# Tuning a minibinder against a luciferase-like protein

The binder covers a largely hydrophobic surface near the C-terminus of a luciferase-like domain-containing protein from Actinomycetes, where the edge of a β-strand runs beside a helix. All structures and binding effects described here come from computation, not from experiment.

Target sequence: MRGPRSLAVSGDVADGTLLAEPVTPAYVRQALTHIAPSRPHRLVAYNIASVHDDPAAARAAVRPALEVVGEPDWRPHITPLLFHDELVSLRSRCDSPREFARALPDEWVGQLAVAGTPRQARSRLADLFDAGVSSAVLAPVGSDCLASLNSLAAVL

Starting binder, 68 residues: MLKVYLENDKHILPIEKNGIIIPVDIPDKIEIDDDDDDGLVWSYENDDFFIGLYKDGDDYDVTSMEYN

Folding the sequences together gives this model.
Amino acid sequence: MRGPRSLAVSGDVADGTLLAEPVTPAYVRQALTHIAPSRPHRLVAYNIASVHDDPAAARAAVRPALEVVGEPDWRPHITPLLFHDELVSLRSRCDSPREFARALPDEWVGQLAVAGTPRQARSRLADLFDAGVSSAVLAPVGSDCLASLNSLAAVL
Amino acid sequence: MLKVYLENDKHILPIEKNGIIIPVDIPDKIEIDDDDDDGLVWSYENDDFFIGLYKDGDDYDVTSMEYN
Repeated sequence: MRGPRSLAVSGDVADGTLLAEPVTPAYVRQALTHIAPSRPHRLVAYNIASVHDDPAAARAAVRPALEVVGEPDWRPHITPLLFHDELVSLRSRCDSPREFARALPDEWVGQLAVAGTPRQARSRLADLFDAGVSSAVLAPVGSDCLASLNSLAAVL
Repeated sequence: MLKVYLENDKHILPIEKNGIIIPVDIPDKIEIDDDDDDGLVWSYENDDFFIGLYKDGDDYDVTSMEYN
């Protein structure tokens, strides 16, 4: 399910776009060239997110949510990436989406999700805002929403 | 501006600050502390700000405060 999770965005829908995860700075820049807005454009970007003082733990938590990014329907999200050929090749060598997610380099996980230390997550968010994101939605992982909220609040 | 809405009998509360939105799926069955902060179900605080999540009947509200 990839639709908007809340209606906290200012309400001029004629001048706004919602981008489903994964949303990278490169994907945002490409999306803006296709939209070609003639005036300021509100762009809401959704990403799976996990924040932890141990960045390996943060990235491990989001890996299951990345099983799908190697599948054909996600190619528009992937083609803007510098590593898109390597990612497609990796997927072709895996027998399943689960194996693919486990094999992703940690560096790619940190680009395909907002996943890392608070400093790393804030740096990733800054890159998204610089690319043209108006609001960044951090979709928590796992079943304990309050624990997820405790850790994600550190980036606010 | 903060808003709360219900989705599929869940409470989705968007916590928003500095262009960052965290959608919180708060279960109905959270046990409420019975101290002086009636209804407080969650809070976060650092040197710069406080955010509190409160239950009021079947609704939720978010209060935030910036420190100078």

At the start, binder G19 and I21 hydrogen-bond through their backbones to the target strand at A136 and L138. Binder I20, I22, V24, W42, Y44 and F49 rest against nearby target side chains, mostly on the helix. Each mutant alters the binder and is compared with the parent sequence, meaning the best design so far.

## 1. I22D

I22D scores far below the parent sequence. In the parent, this isoleucine projects from the binder's third strand onto target L149, L152 and L156. The mutant has no reliable docked position, probably because aspartate brings a charge among leucines that cannot replace the water it would shed.

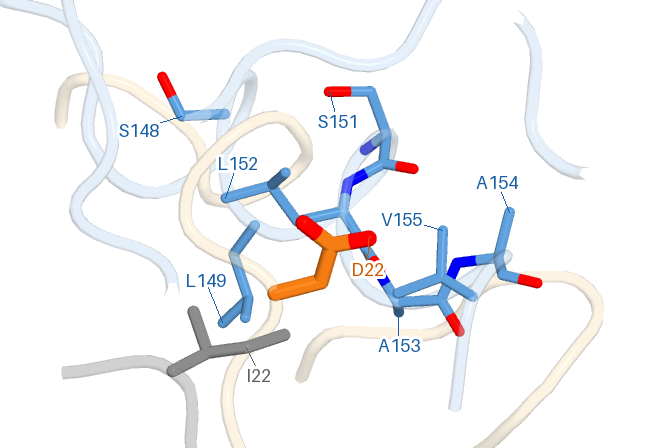
I22D laid onto the parent's pose near target L149, L152 and A153, with the old side chain gray, the new one orange and target residues blue. The close-ups each come from a single predicted structure, whose polar contacts are dashed; the description keeps to bonds found in a majority of the models.

## 2. W42V

The W42V mutant ranks lower than the parent. From the fourth strand, binder W42 spans target L146, L149, N150 and A153 and hydrogen-bonds to N150. With valine, the model cannot place the binder with confidence. Valine is hydrophobic too, but it likely lacks the reach, and its side chain cannot form a hydrogen bond.

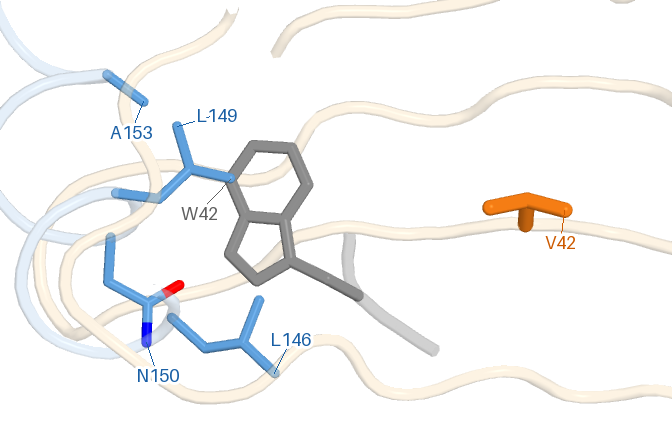
W42V laid onto the parent's pose, with target L146, L149, N150 and A153.

## 3. I20F

I20F is predicted to weaken binding greatly. Binder I20, on the third strand, nestles among target L125, F129, L138, V155 and L156, whereas the mutant yields no dependable complex. Since both residues are nonpolar, shape is the likely problem: a broad, rigid ring may not fit where a branched chain does.

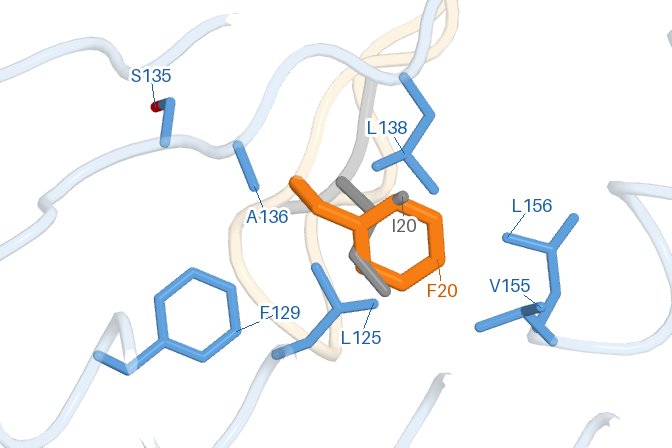
I20F with target L125, F129, L138, V155 and L156.

## 4. F49M

With F49M, the design scores below the parent. Either side chain reaches from the fifth strand to target L156. Elsewhere, binder P27 picks up target C145, while binder W42 loses target A153. That exchange does not clearly explain the drop.

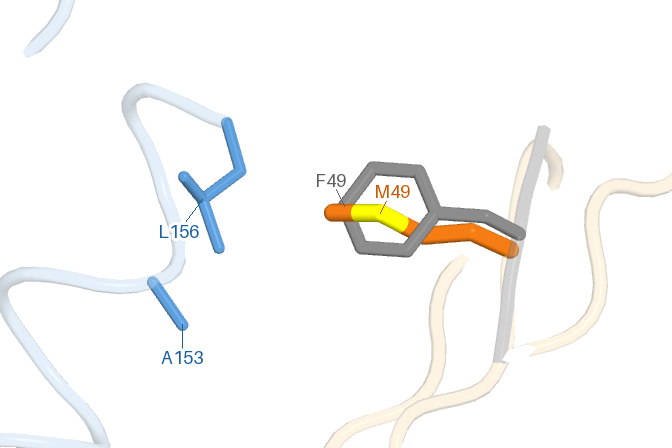
F49M beside target A153 and L156.

## 5. E7Y

E7Y ranks about level with the parent. Neither glutamate nor tyrosine at this first-strand position touches the target consistently, so the ring appears to have nothing to work with in this pose. Binder P27 again meets target C145, without evident benefit.

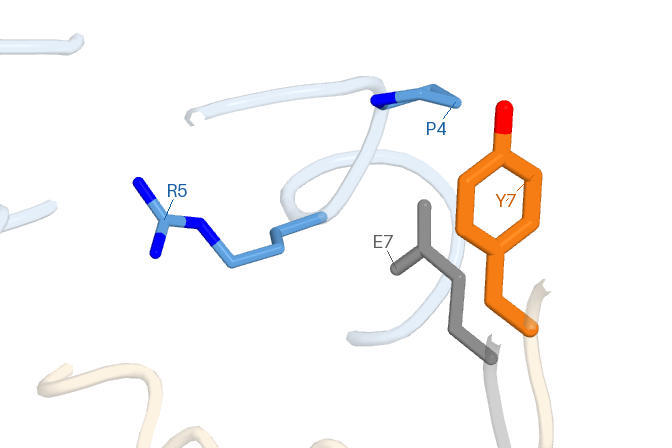
E7Y with target P4 and R5.

## 6. E16D

By the model, E16D makes the design much less likely to bind. Binder E16 lies in a loop with no persistent target contact, yet shortening it by one carbon leaves the placement of the binder uncertain. The contacts do not explain this. One possibility is that aspartate favors a different loop shape just ahead of the pairing strand.

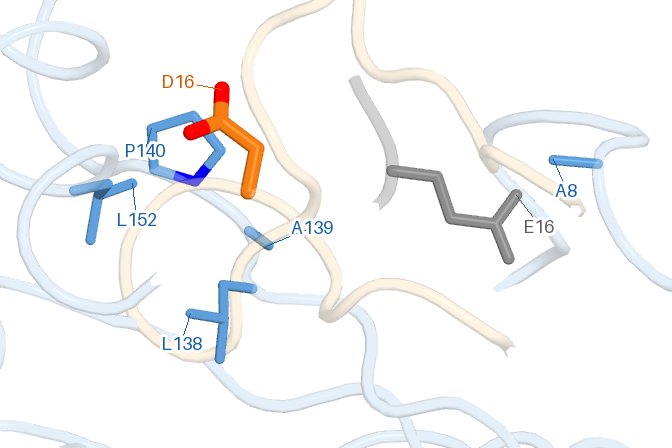
E16D laid onto the parent's pose, with target A8, L138, A139, P140 and L152.

## 7. E16R and I22L

Together, E16R and I22L rank far lower than the parent, and no convincing pose emerges. One reverses a loop charge that has no steady target partner. The other reshapes the side chain lying against target L149, L152 and L156. Either could be responsible, as neither is tested alone.

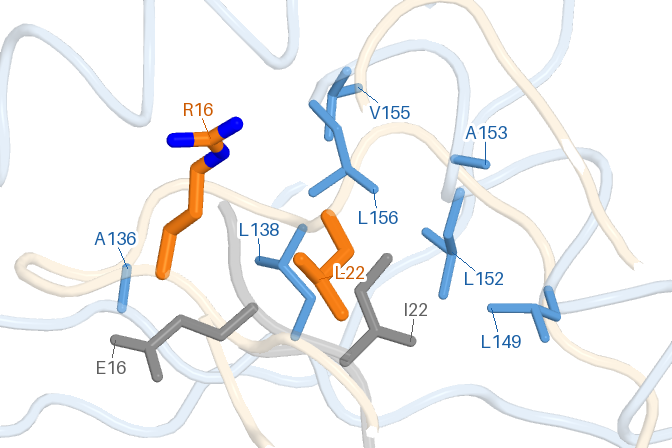
E16R and I22L laid onto the parent's pose, with target L138, L149, L152 and L156.

## 8. V24N

V24N scores far below the parent. Binder V24, in the loop after the third strand, leans on target L149, and the mutant no longer docks reliably. A polar amide is plausibly a poor partner for that leucine, though it could also alter the loop.

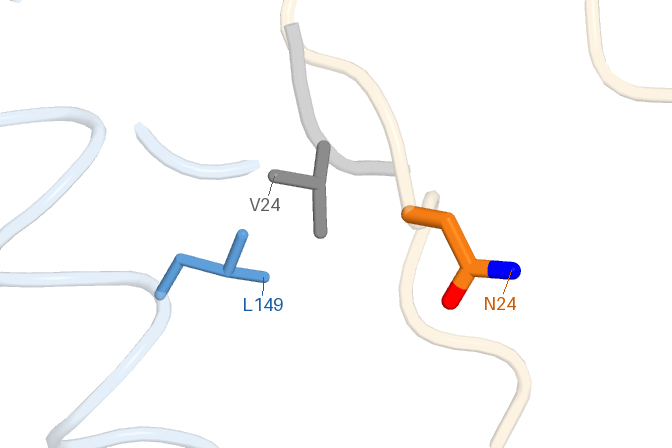
V24N next to target L149.

## 9. D25Y

D25Y leaves predicted binding essentially unchanged. At this position in the binder's first helix, both aspartate and tyrosine only graze target C145, and the mutant loses the contact between binder W42 and target A153. Extra bulk seems to offer little at the interface's rim.

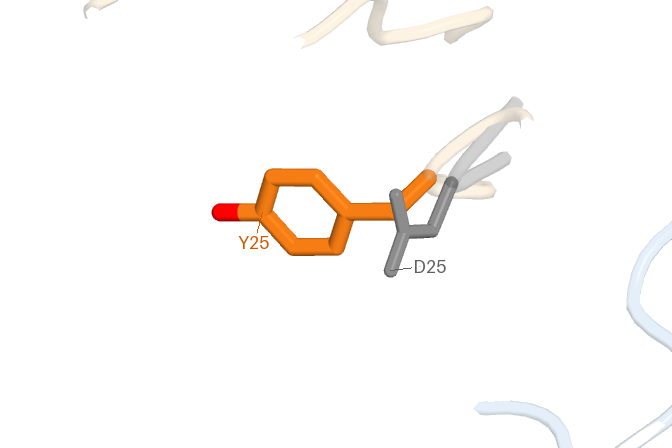
D25Y, with no target residue close enough to be drawn.

## 10. G19N

The G19N mutant scores about the same as the parent. This loop position keeps its backbone hydrogen bond to target A136, and asparagine adds contact with target F129. Binder V24 gains target C145, while binder I20 loses target V155. These shifts may cancel, and none of the mutations so far is retained.

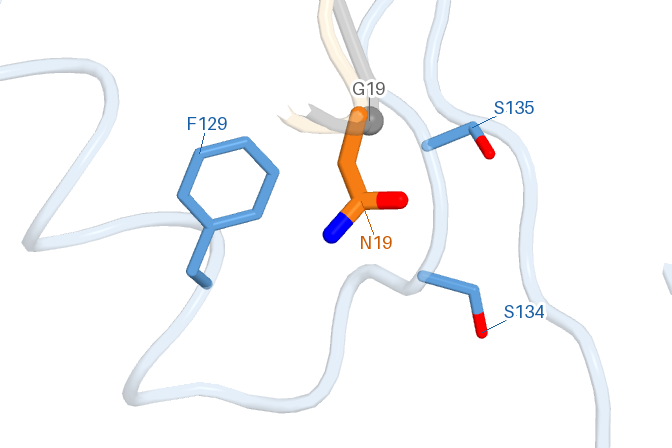
G19N with target F129, S134 and S135.

## 11. P23S

P23S is predicted to strengthen binding. Proline, just past the third strand, rests on target V137 and P140, whereas serine forms a backbone hydrogen bond with target L138. Proline has no backbone NH to donate, so replacing it probably lets the strand pairing extend.

Binder P27 also gains target C145. The design improves even though binder I15 and I22 lose target L149 and binder I20 loses target V155. P23S joins the parent sequence.

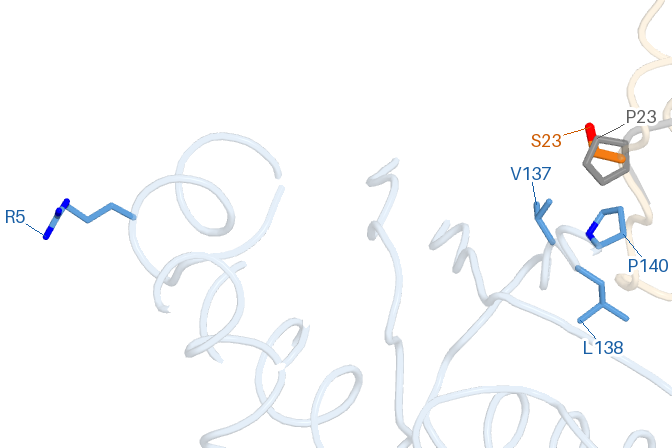
P23S with target V137, L138 and P140.

## 12. I21R and F49M

The mutant combining I21R and F49M ranks higher than the updated parent. On the third strand, arginine preserves isoleucine's backbone bonds to target A136 and L138 and its packing on V137. It adds a hydrogen bond to target S135, although it sits near the like charge of target R42. Binder M49 touches target L156, as phenylalanine does.

Farther away, binder E7 now contacts target L18 and hydrogen-bonds to target Y46. F49M alone scores below the starting design, which points toward arginine as the useful change, but the background differs here. Both mutations carry forward.

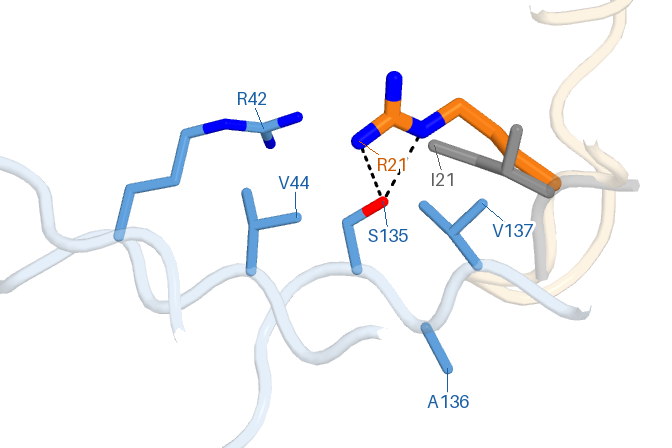
I21R with target R42, V44, S135, A136 and V137.

## 13. P27I

P27I scores above the parent. In the first helix, proline contacts target C145, while isoleucine merely brushes target L149. The gains lie with its neighbors: binder S23 meets target A139, and binder I26 settles on target P140 and C145, though binder V24 leaves target L149. Removing proline may let this segment seat itself better. P27I is kept.

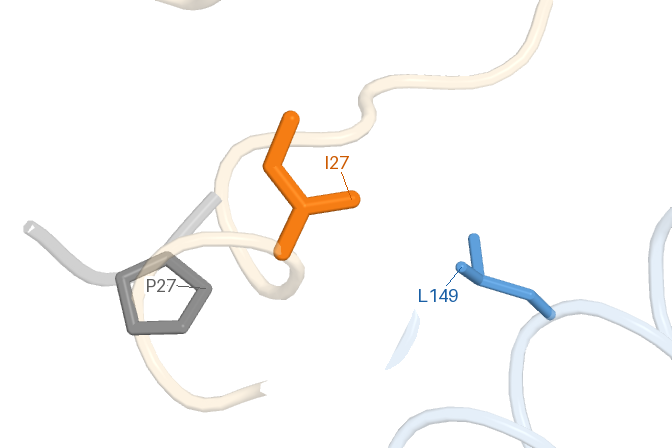
P27I near target L149, with the old binder laid onto the new pose.

## 14. Y5R and P14I

Y5R with P14I is less likely to bind than the parent, by the model. Neither first-strand position 5 nor loop position 14 holds a steady target contact before or after. Binder V24 gains target P140 and L149, but binder E7 loses target L18 and its hydrogen bonds to Y46. The effect seems indirect and cannot be assigned to one mutation.

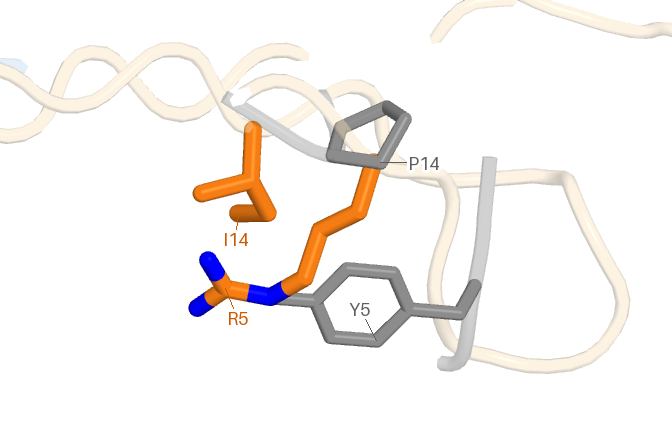
Y5R and P14I, with the old binder laid onto the new pose and no target residue close enough to be drawn.

## 15. R21I

Reverting with R21I ranks far lower than the parent. Binder R21 pairs with the target strand, lies on V137 and hydrogen-bonds to S135; with isoleucine, the model finds no trustworthy pose. This isolates arginine's value in the present background. Its long chain and polar tip may serve both target side chains, although isoleucine does support strand pairing in the starting design, so context matters.

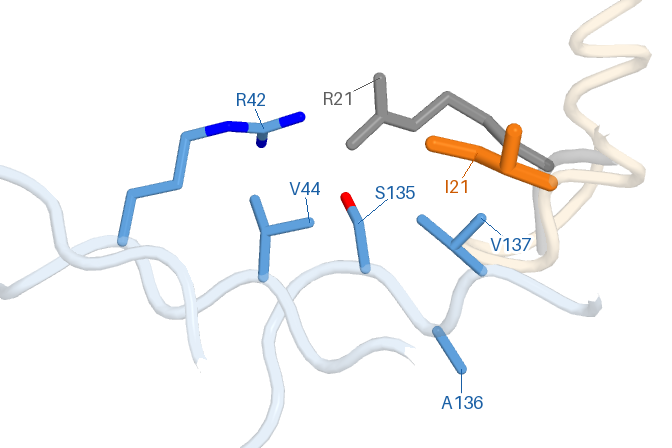
R21I with target R42, V44, S135, A136 and V137.

## 16. K10E and P14I

K10E and P14I together are predicted to weaken binding. Binder K10, on the second strand, lies against target Y46, a contact glutamate does not keep. Position 14 still has no stable partner. Binder V24 gains target P140, while binder E7 again loses target L18 and Y46. Both mutants containing P14I shed these E7 contacts, which casts suspicion on it without separating it from K10E.

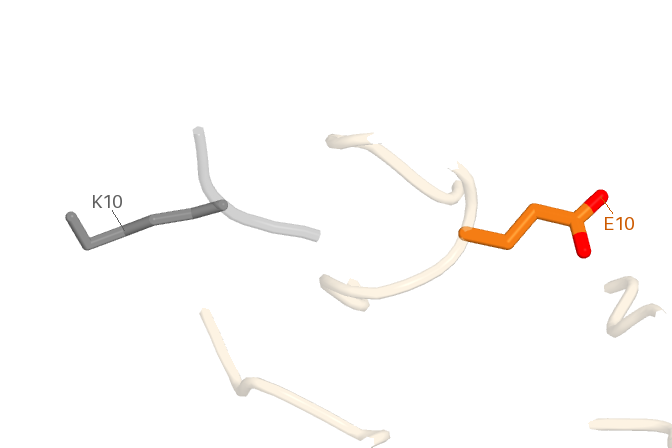
K10E and P14I, with the old binder laid onto the new pose and no target residue close enough to be drawn.

## What this target wants from a binder

The best design carries I21R, P23S, P27I and F49M. It ranks far higher than the starting binder, and its interface is predicted with confidence.

Final sequence: MLKVYLENDKHILPIEKNGIRISVDIIDKIEIDDDDDDGLVWSYENDDMFIGLYKDGDDYDVTSMEYN

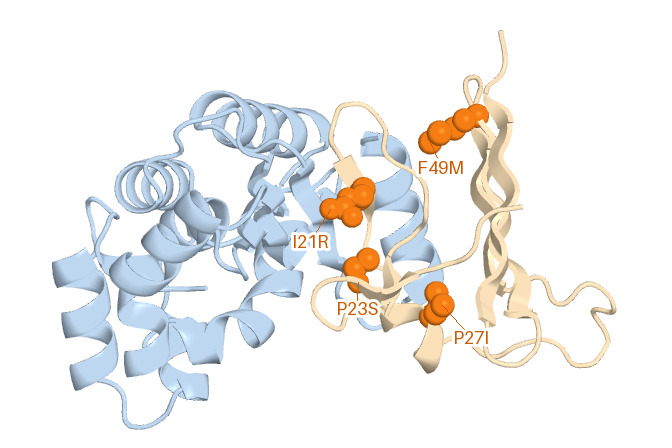
The final complex, with the target pale blue, the binder pale orange and side chains that differ from the start as orange spheres.

The predictions favor backbone pairing from binder positions 19, 21 and 23 to target A136 and L138. Serine is preferred over proline at 23. In the final background, position 21 favors arginine, which reaches target S135 despite nearby target R42.

Beside that pairing, they favor branched hydrophobic residues: binder I20 against target L125, L138 and L156, and binder I22 against target L152, A153 and L156. The target helix also takes the large rings of binder W42, with its hydrogen bond to N150, and binder Y44. Binder M49 covers target L156, though methionine shows no advantage on its own.

At the edges, isoleucine at binder position 27 is favored, apparently by helping binder I26 settle near target P140 and C145. Binder E7, N8, K10 and I12 gather around target Y46, and binder E16 hydrogen-bonds to target S135 in the final model.

The predictions argue against a charge at binder position 22, a phenyl ring at 20, a polar amide at 24, a small side chain like valine at 42 and aspartate at 16. They also disfavor the combinations that loosen the patch around target Y46, even when these add packing elsewhere.